The binder covers a largely helical face of a STAS domain-containing protein from a Calditrichota bacterium. Nonpolar side chains and a few small residues make up much of this surface, with charged groups around them.

Target sequence: MEFSYHQTGEVVQVKICGEVGQENIPELMKQMRLLLTKDFREVVFDLTEVPGITSAMIGKFLMFYKNTAARGIRMRIKGVNKGIYGYFQTLRINELFPVEP

Starting binder, an 85-residue minibinder: QKRIRALSAETIFNLGKAAEEWMEVVASKPNPDKELLKKLERKSRRFRRKLKEFKKSKPPSREALLELQEDLEEIIDLAVELLKQ

A model of the two together, with the target as the first chain:
Amino acid sequence: MEFSYHQTGEVVQVKICGEVGQENIPELMKQMRLLLTKDFREVVFDLTEVPGITSAMIGKFLMFYKNTAARGIRMRIKGVNKGIYGYFQTLRINELFPVEP
Amino acid sequence: QKRIRALSAETIFNLGKAAEEWMEVVASKPNPDKELLKKLERKSRRFRRKLKEFKKSKPPSREALLELQEDLEEIIDLAVELLKQ
Repeated sequence: MEFSYHQTGEVVQVKICGEVGQENIPELMKQMRLLLTKDFREVVFDLTEVPGITSAMIGKFLMFYKNTAARGIRMRIKGVNKGIYGYFQTLRINELFPVEP
Repeated sequence: QKRIRALSAETIFNLGKAAEEWMEVVASKPNPDKELLKKLERKSRRFRRKLKEFKKSKPPSREALLELQEDLEEIIDLAVELLKQ
């Protein structure tokens, strides 16, 4: 898993590359905690290069949403493949924040 | 109610794991709706018991799988409501 970010004004773009599995959870949590120390109003996760996602990773995105929503920070996810999009729709995550293919 | 697109057993198992992660997220909210949280916890425990029984069943029942899917959808609905508050 590779994790990179770019901030333009009040928007942070976060690109995740590679498989997002259980062994990557500690690094993802560290990066999410670091993001929450930064000053921005919107975060966009780009999952274009993520082939699959686990339930544990979905849980971490939900925890991040809770923390950003409490601070008035907008969150969205883009670039999900068909399988990941289907999981997000079944879990109704798109009702919490935007999820785009 | 949204009519069910029948999900595979593997998909239901994976979504059941995700529902457990939802429990942690919901429980960590400040001042969560206690009655909804209690209802969610009860339904999650029931779902886990039914899932365990389903995994032991021979032959596997399609009716039992559809029931698991309906229970899971209720869990998701409760969790979504709690996270929206």

At the start, binder helix 1 runs along target Ser55, Gly59, Leu62, Met63, Lys66, Tyr87 and Leu91, while helix 3 meets Leu91, Arg92, Glu95 and Leu96. All structures and outcomes here are computed, so each ranking reflects a prediction of the interface rather than an experiment. Each variant is built on the running best and compared with it, and mutations always refer to the binder.

## Variant 1: Val80Asp + Lys84His

Val80Asp + Lys84His ranks far worse and is dropped. In helix 3, Val80 rests against target Arg92, while Lys84 touches Leu96 and forms a salt bridge with Glu95. The variant cannot be placed reliably on the target. Lost nonpolar contact and lost charge pairing are both plausible causes, which this pair cannot separate.

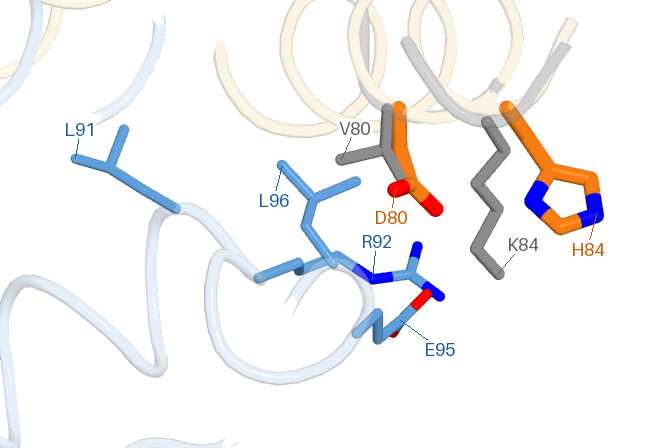
Val80Asp + Lys84His laid onto the earlier pose near target Leu91, Arg92, Glu95 and Leu96, with old side chains gray, new ones orange and target residues blue. Dashes in these pictures mark polar contacts in a single prediction; the text counts only contacts that most of the models share.

## Variant 2: Glu21Ser

Glu21Ser leaves the ranking about the same and is not kept. Glu21 in helix 1 lies across target Ser55, Ala56 and Gly59, of which serine reaches only Gly59. Elsewhere, binder Ser28 gains contact with target Lys66 and Ala18 loses Leu91. Neither the charge nor the length of glutamate seems essential here.

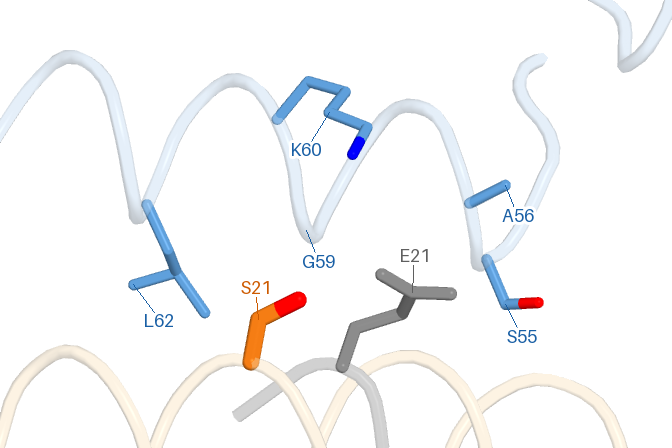
Glu21Ser beside target Ser55, Ala56, Gly59, Lys60 and Leu62.

## Variant 3: Asp77Tyr

With Asp77Tyr, computed binding goes down, so the aspartate stays. This helix 3 residue forms a salt bridge with target Arg92, which a bulky, neutral tyrosine cannot reproduce. No dependable binding arrangement emerges, suggesting that the charge pair helps position the helix.

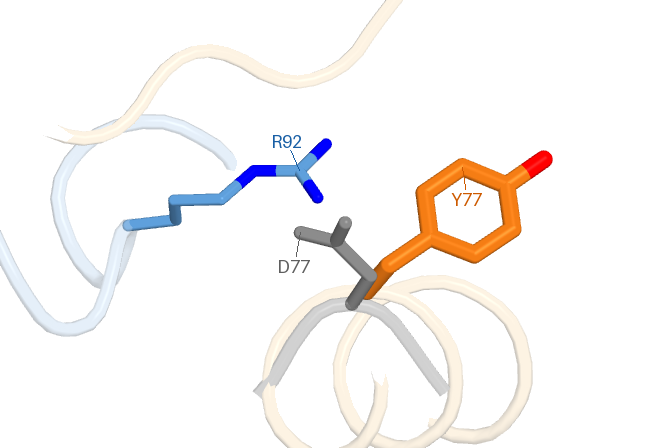
Asp77Tyr with target Arg92.

## Variant 4: Lys29Phe

Lys29Phe makes no appreciable difference to the rank and is set aside. In the loop after helix 1, both side chains lean against target Lys66, and the variant adds a backbone hydrogen bond between binder Leu83 and that lysine. The position apparently does not need a positive charge.

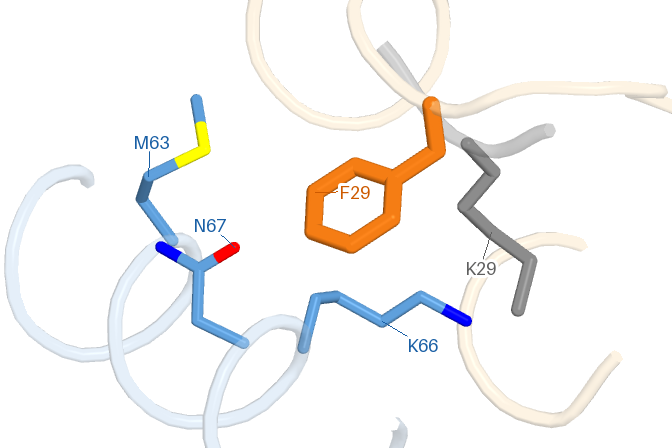
Lys29Phe near target Met63, Lys66 and Asn67.

## Variant 5: Glu21Leu

Glu21Leu is expected to be a much weaker binder and is discarded. Glutamate covers target Ser55, Ala56 and Gly59, but with leucine the placement becomes uncertain. Since serine is tolerated, lost charge is an unlikely explanation; a branched, nonpolar group may fit poorly so close to the target's backbone.

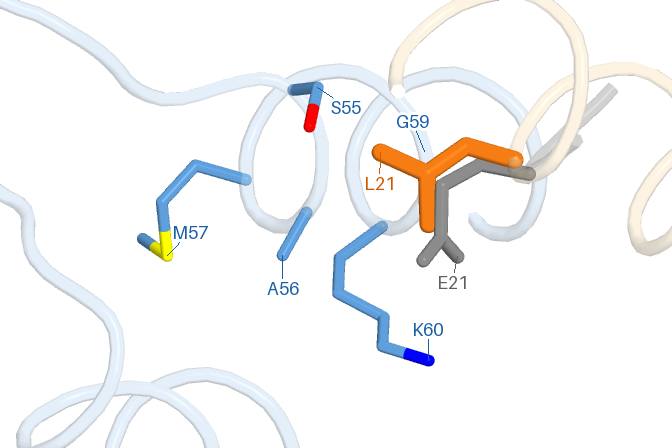
Glu21Leu laid onto the earlier pose, by target Ser55, Ala56, Met57, Gly59 and Lys60.

## Variant 6: Asn14Phe + Lys17Ala

Asn14Phe + Lys17Ala ranks far higher and becomes the running best. In helix 1, Asn14 only grazes target Tyr87, whereas phenylalanine settles against Ile53, Thr54, Ser55, Ile58 and Tyr87. Position 17 brushes Ser55 both before and after. Binder Trp22 also gains target Ile93, while Leu15 loses Tyr87. An aromatic ring filling a partly nonpolar patch is the likeliest source of the gain, though neither mutation is tested alone.

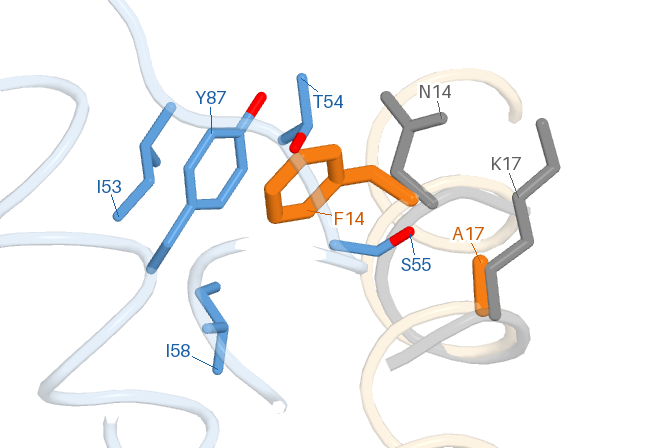
Asn14Phe + Lys17Ala with target Ile53, Thr54, Ser55, Ile58 and Tyr87.

## Variant 7: Phe14Val + Lys84Met

Computed binding falls sharply with Phe14Val + Lys84Met, which is not retained, and no reliable complex is predicted. Valine is probably too short to span target Ile53, Ile58 and Tyr87 as Phe14 does. Methionine removes a positive charge near target Arg92, but also gives up the salt bridge to Glu95. Either substitution could be responsible.

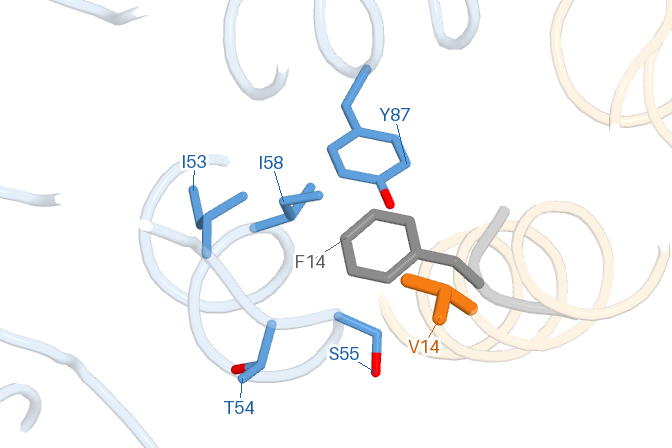
Phe14Val with target Ile53, Thr54, Ser55, Ile58 and Tyr87.

## Variant 8: Leu15Val + Ser44Ala

Leu15Val + Ser44Ala ranks better and is carried forward. Valine in helix 1 keeps leucine's contacts with target Thr90 and Leu91, while position 44 in helix 2 has no lasting contact in either form. The contacts do not explain the gain. Valine may fit more easily beside binder Phe14, or alanine may stabilize helix 2.

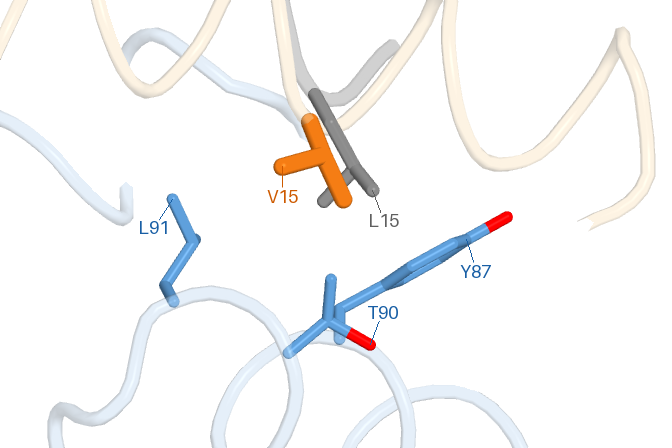
Leu15Val against target Tyr87, Thr90 and Leu91.

## Variant 9: Ala18Arg

Ala18Arg ranks much lower, and alanine remains. Its methyl group, on helix 1, nestles among target Ser55, Ile58 and Leu91. The arginine variant has no well-defined position on the target, probably because this tight, mostly nonpolar space can accommodate neither its length nor its charge.

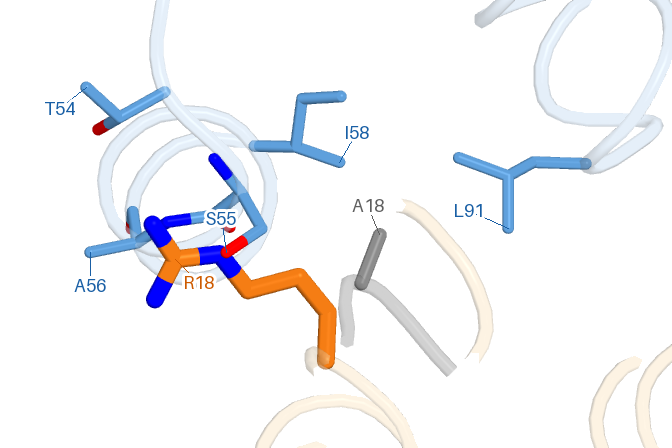
Ala18Arg laid onto the earlier pose among target Thr54, Ser55, Ala56, Ile58 and Leu91.

## Variant 10: Ala19Met + Ser28Asp

Ala19Met + Ser28Asp ranks about level with the running best, which is unchanged. At the end of helix 1, Asp28 replaces serine's hydrogen bond to target Lys66 with a salt bridge and also touches Met63. Met19 loses alanine's faint contact with Leu91, and binder Ala18 loses Ile58. These losses may offset the new charge pair, or a salt bridge at this edge may add little.

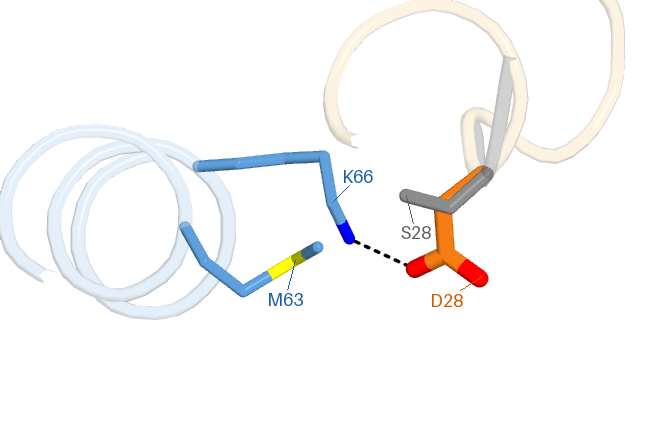
Ser28Asp with target Met63 and Lys66.

## Variant 11: Ala18Gly + Ser28Gly

Ala18Gly + Ser28Gly is predicted to bind far more weakly and is dropped. Gly18 only skims target Ser55 and Leu91 and no longer meets Ile58. Gly28 lacks serine's hydrogen bond to target Lys66, and binder Leu83 also loses contact with that lysine. Glycine favors helices poorly, so a looser helix 1 may compound the thinner interface.

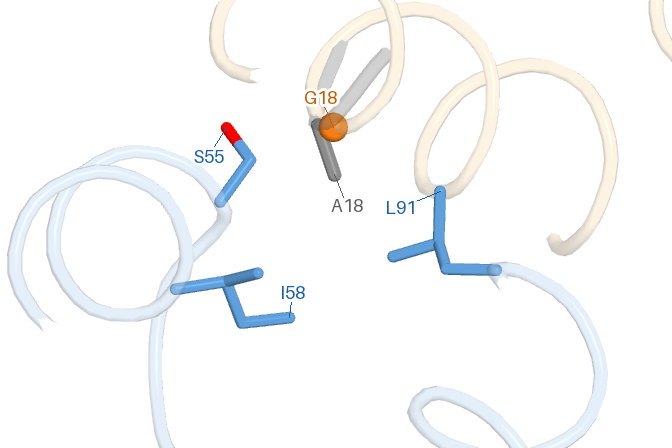
Ala18Gly near target Ser55, Ile58 and Leu91.

## Variant 12: Glu21Val

The rank drops steeply with Glu21Val, so glutamate is kept. In the running best it contacts target Ala56 and Gly59; with valine, the binder cannot be placed with any certainty. As with leucine, and unlike serine, a branched nonpolar side chain seems ill suited to this shallow surface.

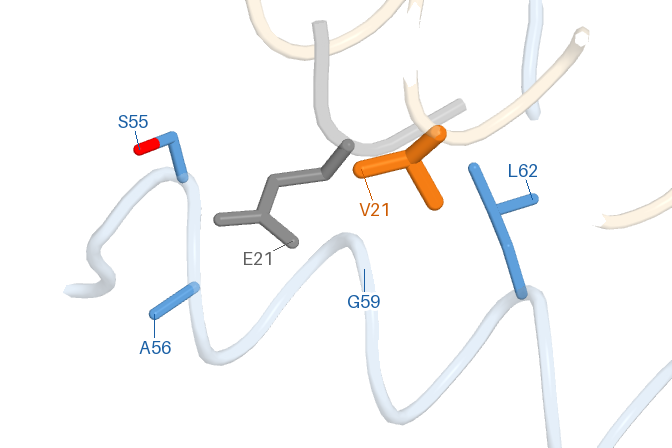
Glu21Val beside target Ser55, Ala56, Gly59 and Leu62.

## Variant 13: Thr11Trp + Ile76Ala

Thr11Trp + Ile76Ala ranks far worse and is not adopted. Trp11 in helix 1 keeps threonine's contact with target Tyr87 and adds Thr90. Ala76 in helix 3 still meets Leu91 and Arg92, with less nonpolar surface. Binder Glu73 and Val80 gain Arg92 and Leu96, respectively, but Trp22 loses Ile93, the Lys84 salt bridge to Glu95 breaks, and Asp77 approaches the like-charged Glu95. Helix 3 seems to shift into poorer charge pairing, through either mutation or both.

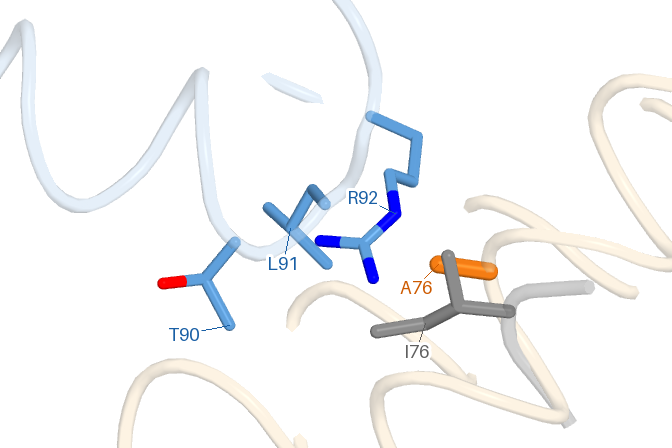
Ile76Ala against target Thr90, Leu91 and Arg92.

## Variant 14: Trp22Met

Trp22Met is expected to be a much stronger binder and takes over as the running best. Tryptophan in helix 1 touches target Leu62, Leu91, Ile93 and Leu96, while methionine keeps only Leu62 and Leu91. Binder Val80 also loses Arg92, and Leu83 loses Tyr65 and Lys66. Contacts alone therefore do not account for the gain. A slim, flexible side chain may let the helices seat more comfortably than a rigid indole ring does.

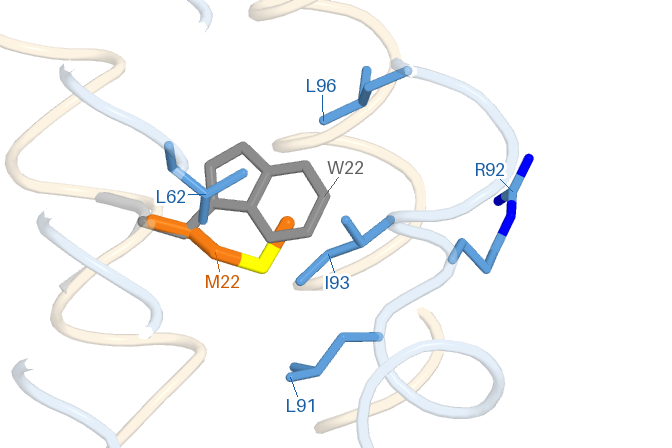
Trp22Met among target Leu62, Leu91, Arg92, Ile93 and Leu96.

## Variant 15: Ala18Ile + Lys29Gln

Ala18Ile + Lys29Gln ranks lower and is set aside. Ile18 keeps alanine's partners, target Ser55, Ile58 and Leu91, and Gln29 stays against Lys66. Binder Leu83 gains contact and a backbone hydrogen bond with Lys66, but Phe14 loses Ile53 and Ile58, and Val25 loses Lys66. Given the earlier tolerance at position 29, the likelier cause is isoleucine propping helix 1 away from the target.

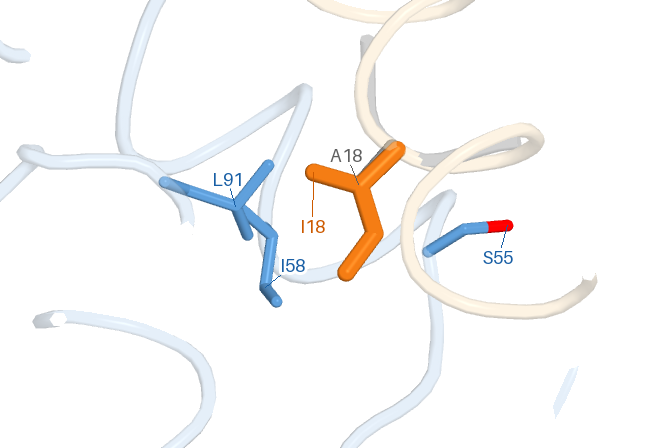
Ala18Ile with target Ser55, Ile58 and Leu91.

## Variant 16: Val15Ala + Val25Ile

Computed binding goes down with Val15Ala + Val25Ile, and both helix 1 valines stay. Ala15 hardly reaches target Thr90 and Leu91. Ile25 adds Gly59 to valine's contacts with Leu62, Met63 and Lys66, yet binder Met22 loses Leu62 and Lys29 loses Lys66. A gap at position 15, crowding at position 25, or both could be responsible.

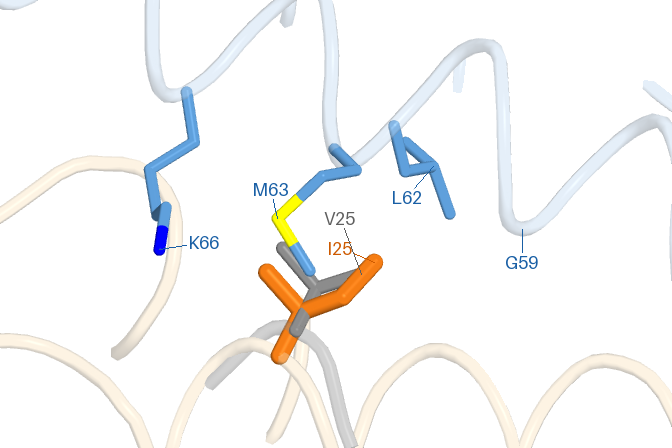
Val25Ile against target Gly59, Leu62, Met63 and Lys66.

## Variant 17: Leu7Ala + Asp77Arg

Leu7Ala + Asp77Arg ranks much worse and is discarded. The loop residue Leu7 has only a glancing contact with target Thr90, which alanine does not maintain. Arg77 lies against target Leu91, the salt bridge to Arg92 is gone, and the binder sits in a different arrangement. Repulsion between the arginines is a plausible cause, consistent with the loss seen for Asp77Tyr.

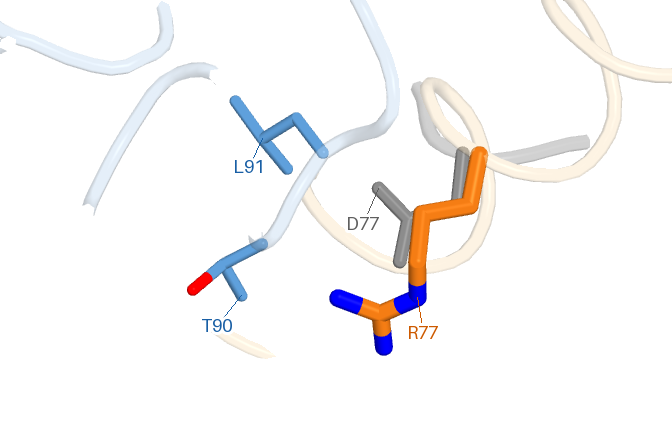
Asp77Arg near target Thr90 and Leu91, with the old binder laid onto the new pose.

## Variant 18: Glu21Asp + Lys84Val

Glu21Asp + Lys84Val is expected to be a far weaker binder and is not kept. Asp21 retains target Gly59 but loses Ser55 and Ala56. Val84 gives up the salt bridge to Glu95 and only brushes Leu96. Serine loses the same contacts at position 21 without penalty, which points toward position 84, although aspartate's charge, held close to the target, may also be unfavorable.

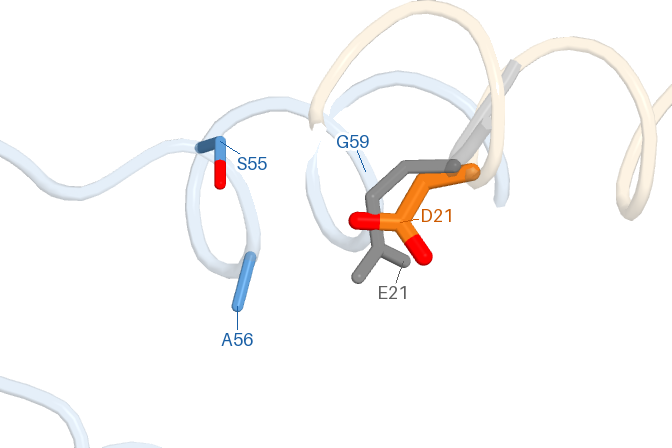
Glu21Asp beside target Ser55, Ala56 and Gly59.

## The resulting design and what the target favors

The overall best is variant 14, which carries Asn14Phe + Leu15Val + Lys17Ala + Trp22Met + Ser44Ala. It ranks far above the starting binder, and its interface is predicted with confidence.

Final sequence: QKRIRALSAETIFFVGAAAEEMMEVVASKPNPDKELLKKLERKARRFRRKLKEFKKSKPPSREALLELQEDLEEIIDLAVELLKQ

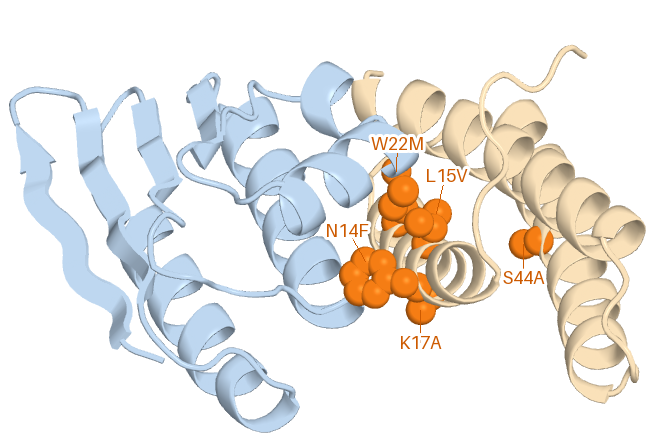
The final complex, with the target pale blue, the binder pale orange and side chains that differ from the start as orange spheres.

The predictions favor a nonpolar stripe on binder helix 1, sized closely to the target. The best combination has aromatic Phe14 against target Ile53, Ile58 and Tyr87, and small Ala18 among Ser55, Ile58 and Leu91. Flexible Met22 lies against Leu62 and Leu91, Val15 against Thr90 and Leu91, and Val25 against Leu62, Met63 and Lys66. Position 21 accepts glutamate or serine, while positions 28 and 29, near target Lys66, tolerate some variation.

On helix 3, the predictions favor nonpolar Ile76 against target Leu91 and Arg92, an acid at position 77 facing Arg92, and a base at position 84 facing Glu95. Every variant that replaces Asp77 or Lys84 ranks lower, although only Asp77 is changed alone. Several other preferences, including those at positions 14, 15, 25 and 76, also rest on paired mutations.

The changes to avoid, by these predictions, are bulk or glycine at position 18, branched nonpolar residues at 21, tryptophan at 22, and loss of either helix 3 salt bridge. Side chains of the right size and charge appear to matter more than additional contacts.